A phenylalanine on a target helix marks one end of this binding site, and arginines on strands and a loop line much of the rest. The target is an HTH arsR-type domain-containing protein, and its partner is a 91-residue helical minibinder. Every structure and every effect on binding described here is a computed estimate, plausible perhaps, but not measured.

Target sequence: MTTLQNKKEMNQIPEADVELLKIMAHPVRLQIVKELNHHRICNVTQLTDILKIPQSTVSQHLSKMRGKILRSERRGLEMYYHIENFKACQIVSVLGL

Starting binder sequence: GKKERRRIAKGYKKELRRVERASEKNIRASRRANRRFKRQRKRLIAAGASAAALARNLAAHIKVQKKFWNKRVKYIRELSRLINIINDLLQ

Folding the sequences together gives this model.
């Protein structure tokens, strides 16, 4: 009971927080979160221009973050992305980004 | 018809401008609060503040920024809604 109890307490790290860190652990994805924290909302073209990397690469990273860190919204004919997870903003701030 | 759609769109454009101003005010207030926090933190560190004092300073800042965050998300969604209504009316 004591050993099992200690294992349960140690395993109470929220799975969602581990997933957040895993998704953020990439230079391009961190840069995207930094830019969206500053600009609040961007479409793919704007992020491509800021990051100076291929649009297909930006789109791949956005897809990996959508539904976990970012939310997409249609504005007219374009899709825009903004940060949906406040903890992602807190992490960027702690890192000084 | 087109005339009525333009009349209705004018109303939504007025609301869009109102929400844009509110959103800009929220952004400015958040940025001011962030600058105040950075100054407070620098002073605390320079004065050799305790870990408890630094933790209280950060916790207060997070609480303030959470309030601005909630409004930020609300305004982003409302602006998207109004833009889409206007675009659909003027097609």
């Amino acid at each position: 009971m004591t050993t099992l109890q200690n294992k349960k307490e140690m395993n109470q790290i929220p799975e969602a927080d581990v997933e957040l860190l895993k998704i953020m652990a990439h230079p391009v994805r961190l840069q995207i979160v930094k830019e969206l924290n500053h600009h609040r909302i961007c479409n793919v073209t704007q992020l491509t221009d800021i990051l100076k990397i291929p649009q297909s690469t930006v789109s791949q990273h956005l897809s990996k973050m959508r539904g976990k860190i970012l939310r997409s919204e249609r504005r007219g004919l374009e899709m825009y992305y903004h940060i949906e997870n406040f903890k992602a903003c807190q992490i960027v701030s702690v890192l000084g980004l | 018809g087109k005339k009525e759609r333009r009349r209705i769109a004018k109303g939504y454009k007025k609301e869009l401008r109102r929400v844009e101003r509110a959103s800009e005010k929220n952004i400015r207030a958040s940025r001011r609060a962030n600058r105040r926090f950075k100054r407070q933190r620098k002073r605390l560190i320079a004065a050799g503040a305790s870990a408890a004092a630094l933790a209280r300073n950060l916790a207060a800042h997070i609480k303030v920024q959470k309030k601005f965050w909630n409004k930020r998300v609300k305004y982003i969604r409302e602006l998207s809604r109004l833009i889409n209504i206007i675009n659909d009316l003027l097609q």

The binder meets the target mainly through its second helix, while its first helix passes near target Arg40. Each mutant is built on, and compared with, the best design so far, called the parent.

The first mutant changes binder lysine 66, which rests against target Phe86, to tryptophan. The replacement is predicted to impair binding severely. No reliable bound arrangement emerges, so the cause is uncertain, although the rigid indole may not fit where a flexible lysine does.

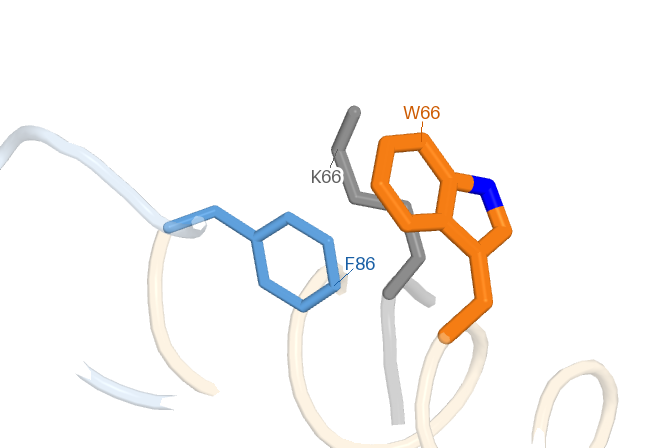
Lysine 66 to tryptophan beside target Phe86, with the old side chain in gray, the new one in orange and the target in blue. Here and below, any dashes link polar atoms that lie close in one sampled model; the text counts only contacts that most of the models share.

A double mutant changes lysine 66 to tyrosine and arginine 72 to tyrosine. Binder Lys66 touches target Phe86, while binder Arg72 hydrogen-bonds to target Asn37 and lies against the like-charged target Arg40. Predicted affinity falls steeply. The binder cannot be placed with confidence, and the loss cannot be assigned to either replacement alone.

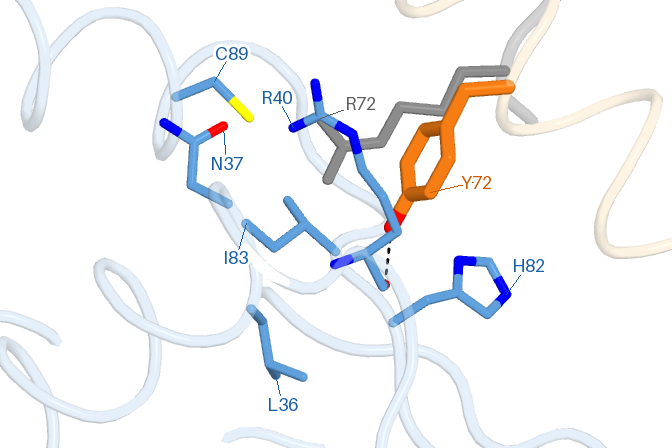
Arginine 72 to tyrosine, among target residues including Asn37, Arg40 and His82.

Tryptophan 69 to histidine alters a binder side chain that lies across target Ile83, Glu84, Asn85, Phe86 and Cys89. This is expected to enhance affinity, and the mutant becomes the parent. His69 still touches target Ile83 and Phe86 and adds a hydrogen bond to the backbone of Glu84. A compact ring with a polar edge probably suits this mixture of hydrophobic side chains and accessible backbone.

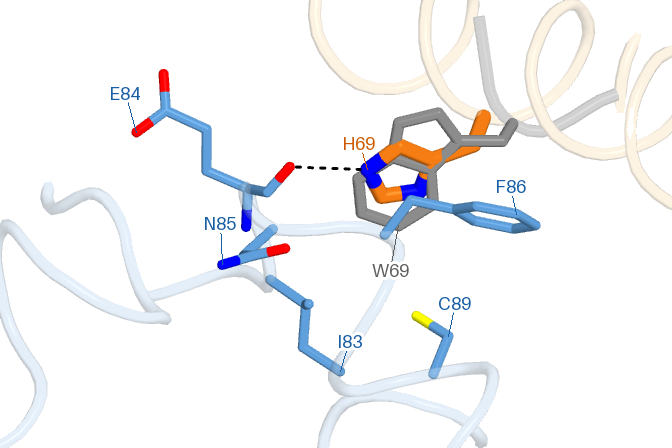
Tryptophan 69 to histidine, with target Ile83, Glu84, Asn85, Phe86 and Cys89.

At the same position, histidine 69 to lysine exchanges that packed, hydrogen-bonded ring for a flexible cation. Predicted affinity drops sharply, and His69 stays. With no dependable model of the complex, one can only infer that donating a hydrogen bond is not enough, and that the ring's shape or lack of a full charge also matters.

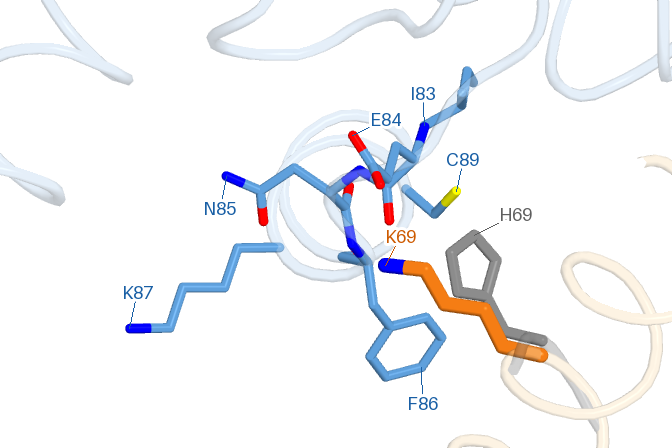
Histidine 69 to lysine, laid onto the parent's pose near target Ile83, Glu84 and Phe86.

Farther along the helix, binder Ile83 leans on target Arg75. Changing isoleucine 83 to arginine is expected to reduce affinity greatly. The new side chain finds no lasting partner. Although binder His69 gains packing against target Glu84, binder Ile76 loses its backbone hydrogen bond to target Arg75, and binder Asn84 no longer presses against target Arg74. Repulsion from these arginines is a likely cause.

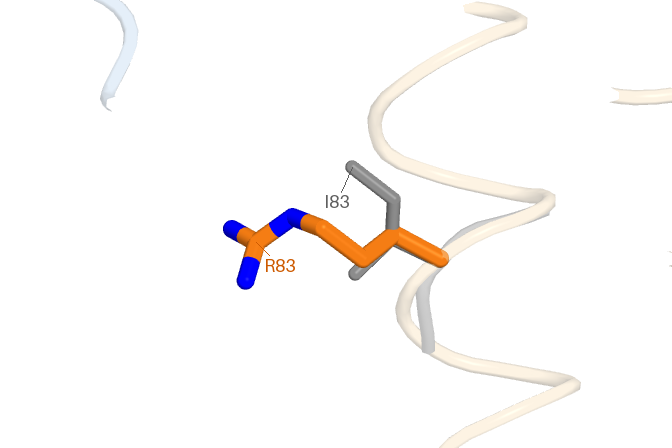
Isoleucine 83 to arginine, with the parent binder laid onto the mutant's pose.

Lysine 66 to methionine keeps a long, flexible chain at the position touching target Phe86 but removes its charge. The predicted affinity falls a long way, and the bound geometry is uncertain. Since both slender methionine and bulky tryptophan fare poorly, size alone is an unlikely explanation. The amino group may matter, though the contacts do not show how.

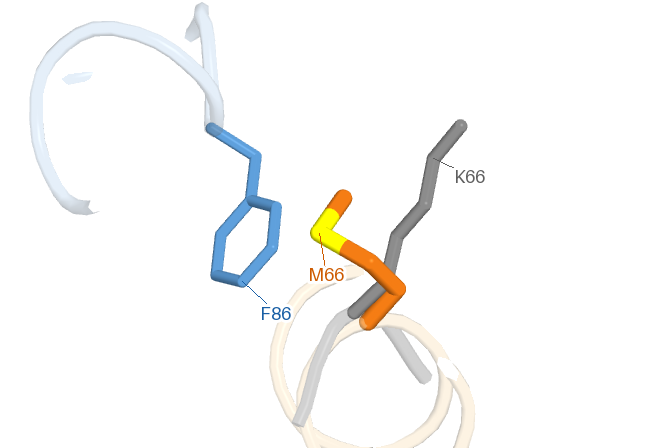
Lysine 66 to methionine, superimposed on the parent's pose beside target Phe86.

Binder Asn84 hydrogen-bonds to the backbone of target Arg74 and Gly76 and also lies against Arg74. Replacing asparagine 84 with serine is predicted to impair binding heavily. Ser84 retains only the bond to Arg74. Elsewhere, binder His69 leaves target Ile83, and the bond from the binder's Ile76 backbone to target Arg75 disappears. Serine seems too short to span the backbone groups that the amide bridges.

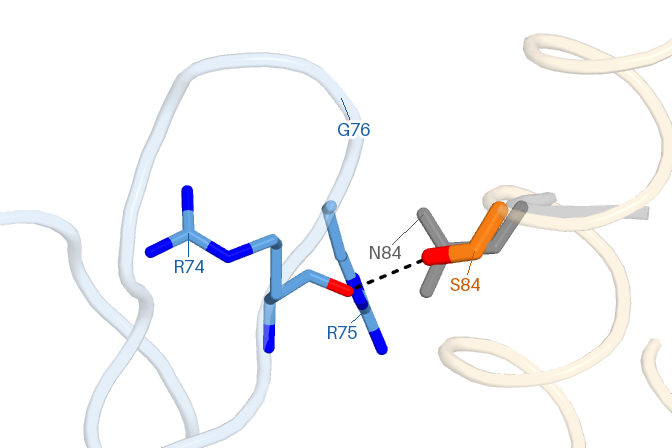
Asparagine 84 to serine, with target Arg74, Arg75 and Gly76.

Valine 73 to alanine trims a binder residue that only grazes target His82, Ile83 and Glu84. Predicted affinity falls. Ala73 makes no persistent contact, and the binder's Ile76 backbone again loses its bond to target Arg75. Even a light touch from valine may help seat the helix.

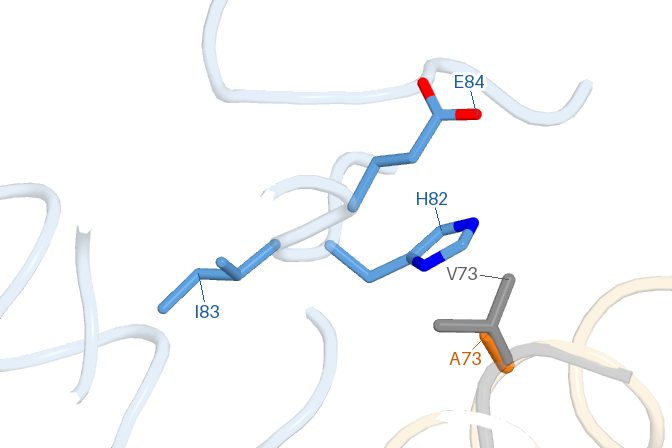
Valine 73 to alanine, facing target His82, Ile83 and Glu84.

Binder Arg77 lies against target Arg71, bringing like charges together. Changing arginine 77 to asparagine is expected to reduce affinity substantially. Asn77 does hydrogen-bond to Arg71, but the binder shifts. It picks up contacts with target His39, Arg40 and Phe86, while binder Ile76 and Ser80 lose their bonds to target Arg75 and binder His69 parts from target Ile83. The new hydrogen bond apparently comes at the expense of the wider fit.

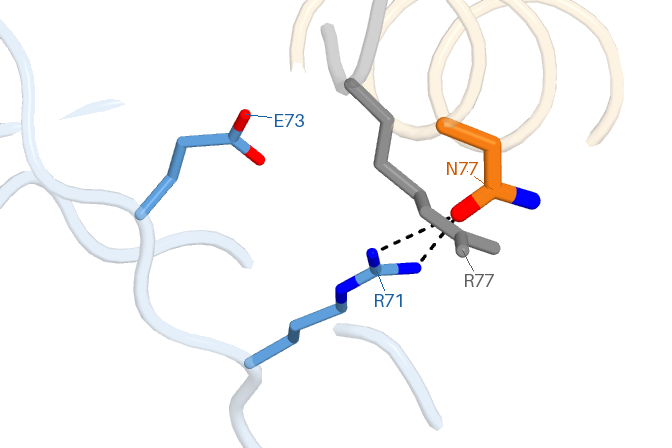
Arginine 77 to asparagine, with target Arg71 and Glu73.

Serine 80 to glutamate replaces a small binder residue that sits against target Glu73 and hydrogen-bonds to target Arg75. A large fall in predicted affinity follows, with no trustworthy placement of the binder. Glutamate could in principle pair with the arginine, but here it is probably too large, too close to the negative Glu73, or both.

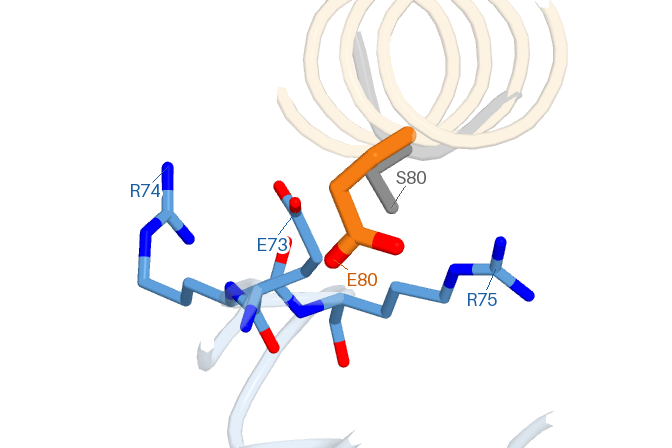
Serine 80 to glutamate, laid onto the parent's pose with target Glu73, Arg74 and Arg75.

On the binder's first helix, arginine 31 to lysine alters a positive side chain close to target Arg40. Predicted affinity is essentially unchanged, and the parent is retained. Lys31 only brushes Arg40, and exchanging one cation for another at this edge presumably matters little.

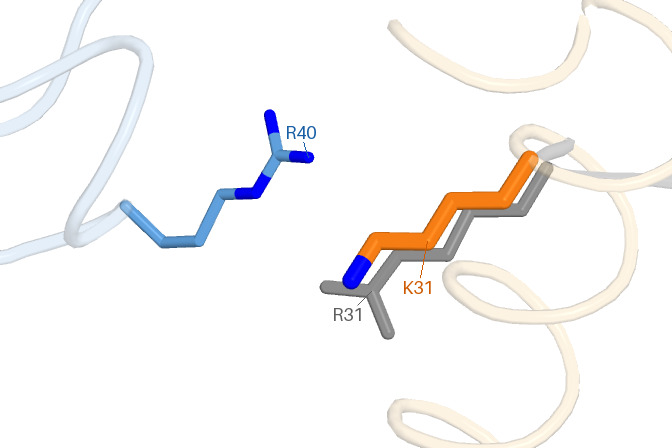
Arginine 31 to lysine, near target Arg40.

Isoleucine 83 to tyrosine puts an aromatic ring where the binder's branched side chain meets target Arg75. Binding is predicted to stay about the same, so isoleucine remains. Tyr83 also lies against Arg75, which suggests that this position accepts uncharged packing surfaces of different shapes more readily than a positive charge.

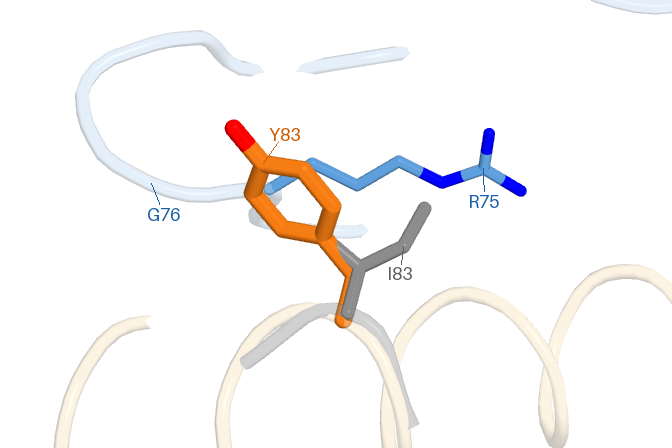
Isoleucine 83 to tyrosine, with target Arg75 and Gly76.

Another mutant combines isoleucine 27 to methionine with asparagine 84 to glycine. In the parent, Ile27 makes only glancing contact with target Arg40, whereas Asn84 bonds to the backbone of target Arg74 and Gly76. Together the replacements are predicted to impair binding severely, and no convincing complex results. Glycine lacks the amide and tends to destabilize helices, which makes it the likelier cause, but the effects are not separated.

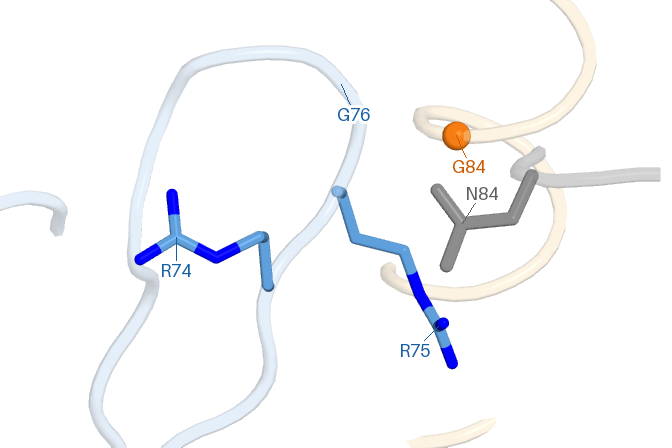
Asparagine 84 to glycine, with target Arg74, Arg75 and Gly76.

Isoleucine 27 to glutamate places an acid at that same glancing contact with target Arg40. Predicted affinity rises, and Glu27 joins His69 in the new parent. The glutamate settles against Arg40, as does binder Ile76, and binder Arg72 gains a hydrogen bond to the backbone of target Asn37. No salt bridge from Glu27 appears, but its charge may ease the crowding of positive groups around Arg40.

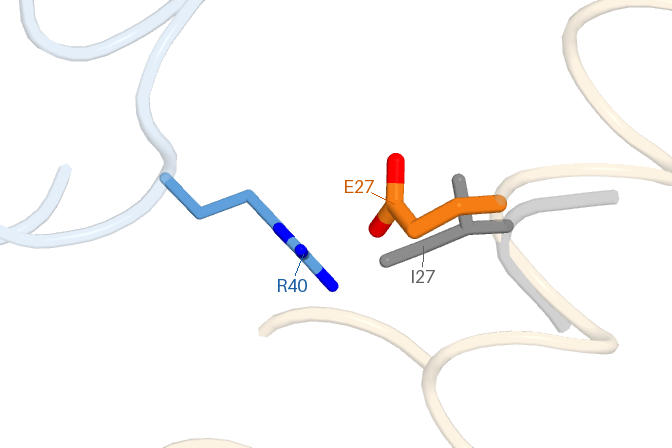
Isoleucine 27 to glutamate, beside target Arg40.

In this parent, asparagine 84 to alanine removes the amide that bonds to the backbone of target Arg74 and Gly76. The replacement is expected to reduce affinity. Ala84 has no stable contact with the target. Because alanine favors helices, the loss probably reflects the missing interactions more than any damage to the fold.

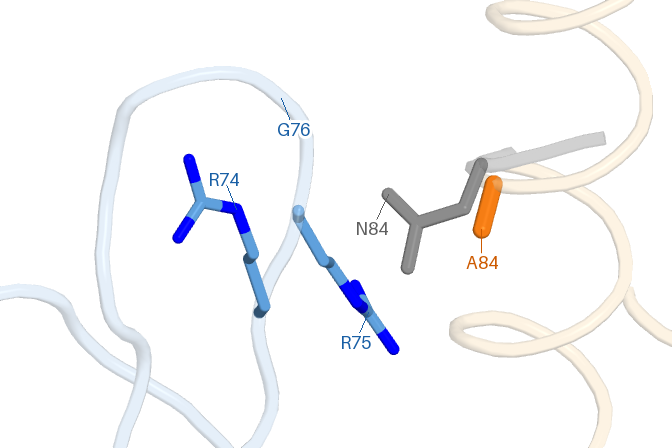
Asparagine 84 to alanine, with target Arg74, Arg75 and Gly76.

Binder Gln65 flanks target Phe86. Changing glutamine 65 to methionine leaves predicted affinity roughly level, and the replacement is not kept. Met65 touches the same ring, so a chain of similar length seems to serve whether or not its tip is polar.

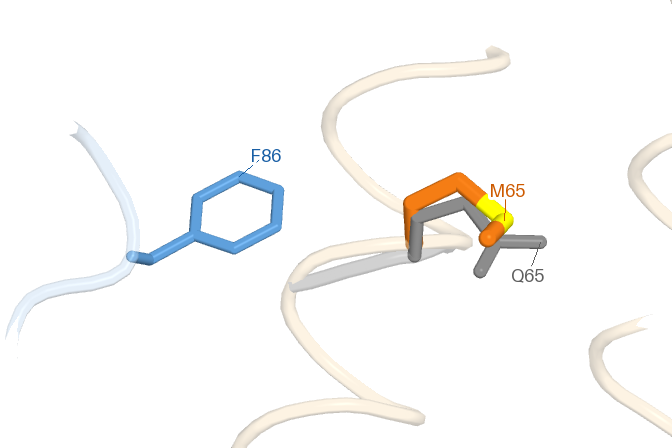
Glutamine 65 to methionine, beside target Phe86.

Arginine 77 to glutamine removes the binder's charge next to target Arg71. No appreciable change in affinity is expected, and the parent keeps its arginine. Gln77 just skims target Arg71 and Glu73. Relief of repulsion may offset the lost packing, and glutamine, longer and more at home in a helix than asparagine, may avoid forcing the shift seen with that residue.

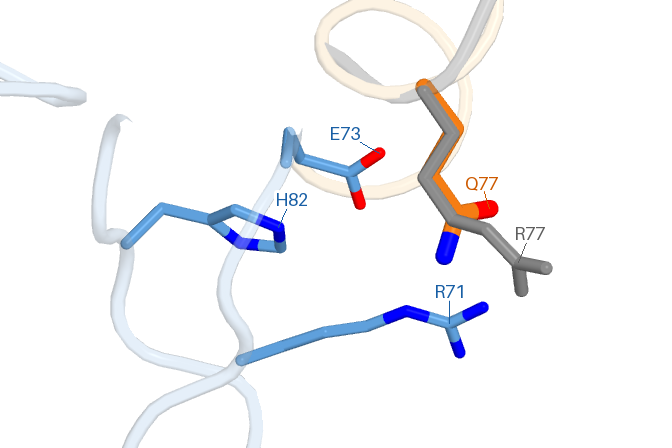
Arginine 77 to glutamine, with target Arg71, Glu73 and His82.

Leucine 79 to glutamate is paired with asparagine 87 to aspartate. Binder Leu79 scarcely reaches target Arg75, and binder Asn87 is similarly marginal at target Gly76. The pair is predicted to improve binding, and both replacements are kept. Glu79 forms salt bridges with target Arg40 and Arg75, while Asp87 remains at the fringe. Binder Ser23 gains a hydrogen bond to Arg40, binder Ile76 meets target Ile41, and the charge of binder Arg72 no longer sits close to that of Arg40. The salt bridges are a plausible explanation, although neither replacement is tested alone.

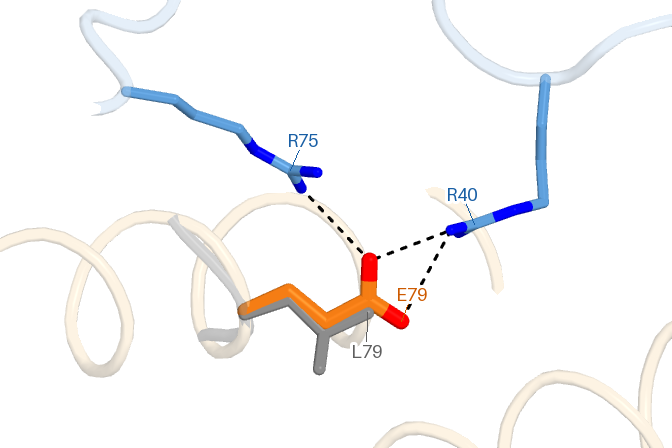
Leucine 79 to glutamate, with target Arg40 and Arg75.

This mutant is the best design of the series, with a predicted affinity far above that of the starting binder. It carries tryptophan 69 to histidine, isoleucine 27 to glutamate, leucine 79 to glutamate and asparagine 87 to aspartate, and its interface is modelled with confidence.

Final binder sequence: GKKERRRIAKGYKKELRRVERASEKNERASRRANRRFKRQRKRLIAAGASAAALARNLAAHIKVQKKFHNKRVKYIREESRLINIIDDLLQ

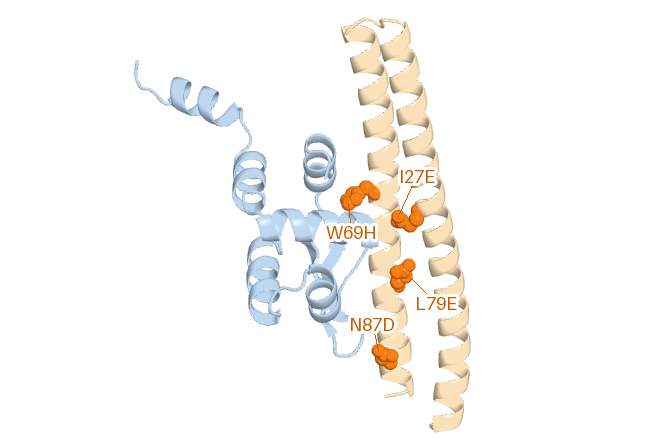
The whole final complex, with the target in pale blue, the binder in pale orange and the side chains that differ from the start as orange spheres.

Against this target, the predictions favor a helix held at both ends of the site. Near target Phe86, they prefer lysine at binder position 66 and histidine at 69, whose ring combines packing with a bond to the target backbone. At the other end they prefer asparagine at 84, reaching the backbone of target Arg74 and Gly76. Between them, binder Val73 appears to steady the fit, Arg72 and Ile76 supply packing and hydrogen bonds, and the small Ser80 bonds to target Arg75. Acidic side chains facing target Arg40 and Arg75 are favored, as at binder position 27 and, together with Asp87, at 79.

Binder positions 31, 65, 77 and 83 allow some latitude, accepting lysine, methionine, glutamine and tyrosine respectively. The predictions argue against a positive side chain at 69 or 83, a hydrophobic replacement at 66, and shorter residues at 73 or 84. They also disfavor asparagine at 77 and glutamate at 80, so matching the target's charge seems to help only where the side chain fits and the surrounding hydrogen bonds survive.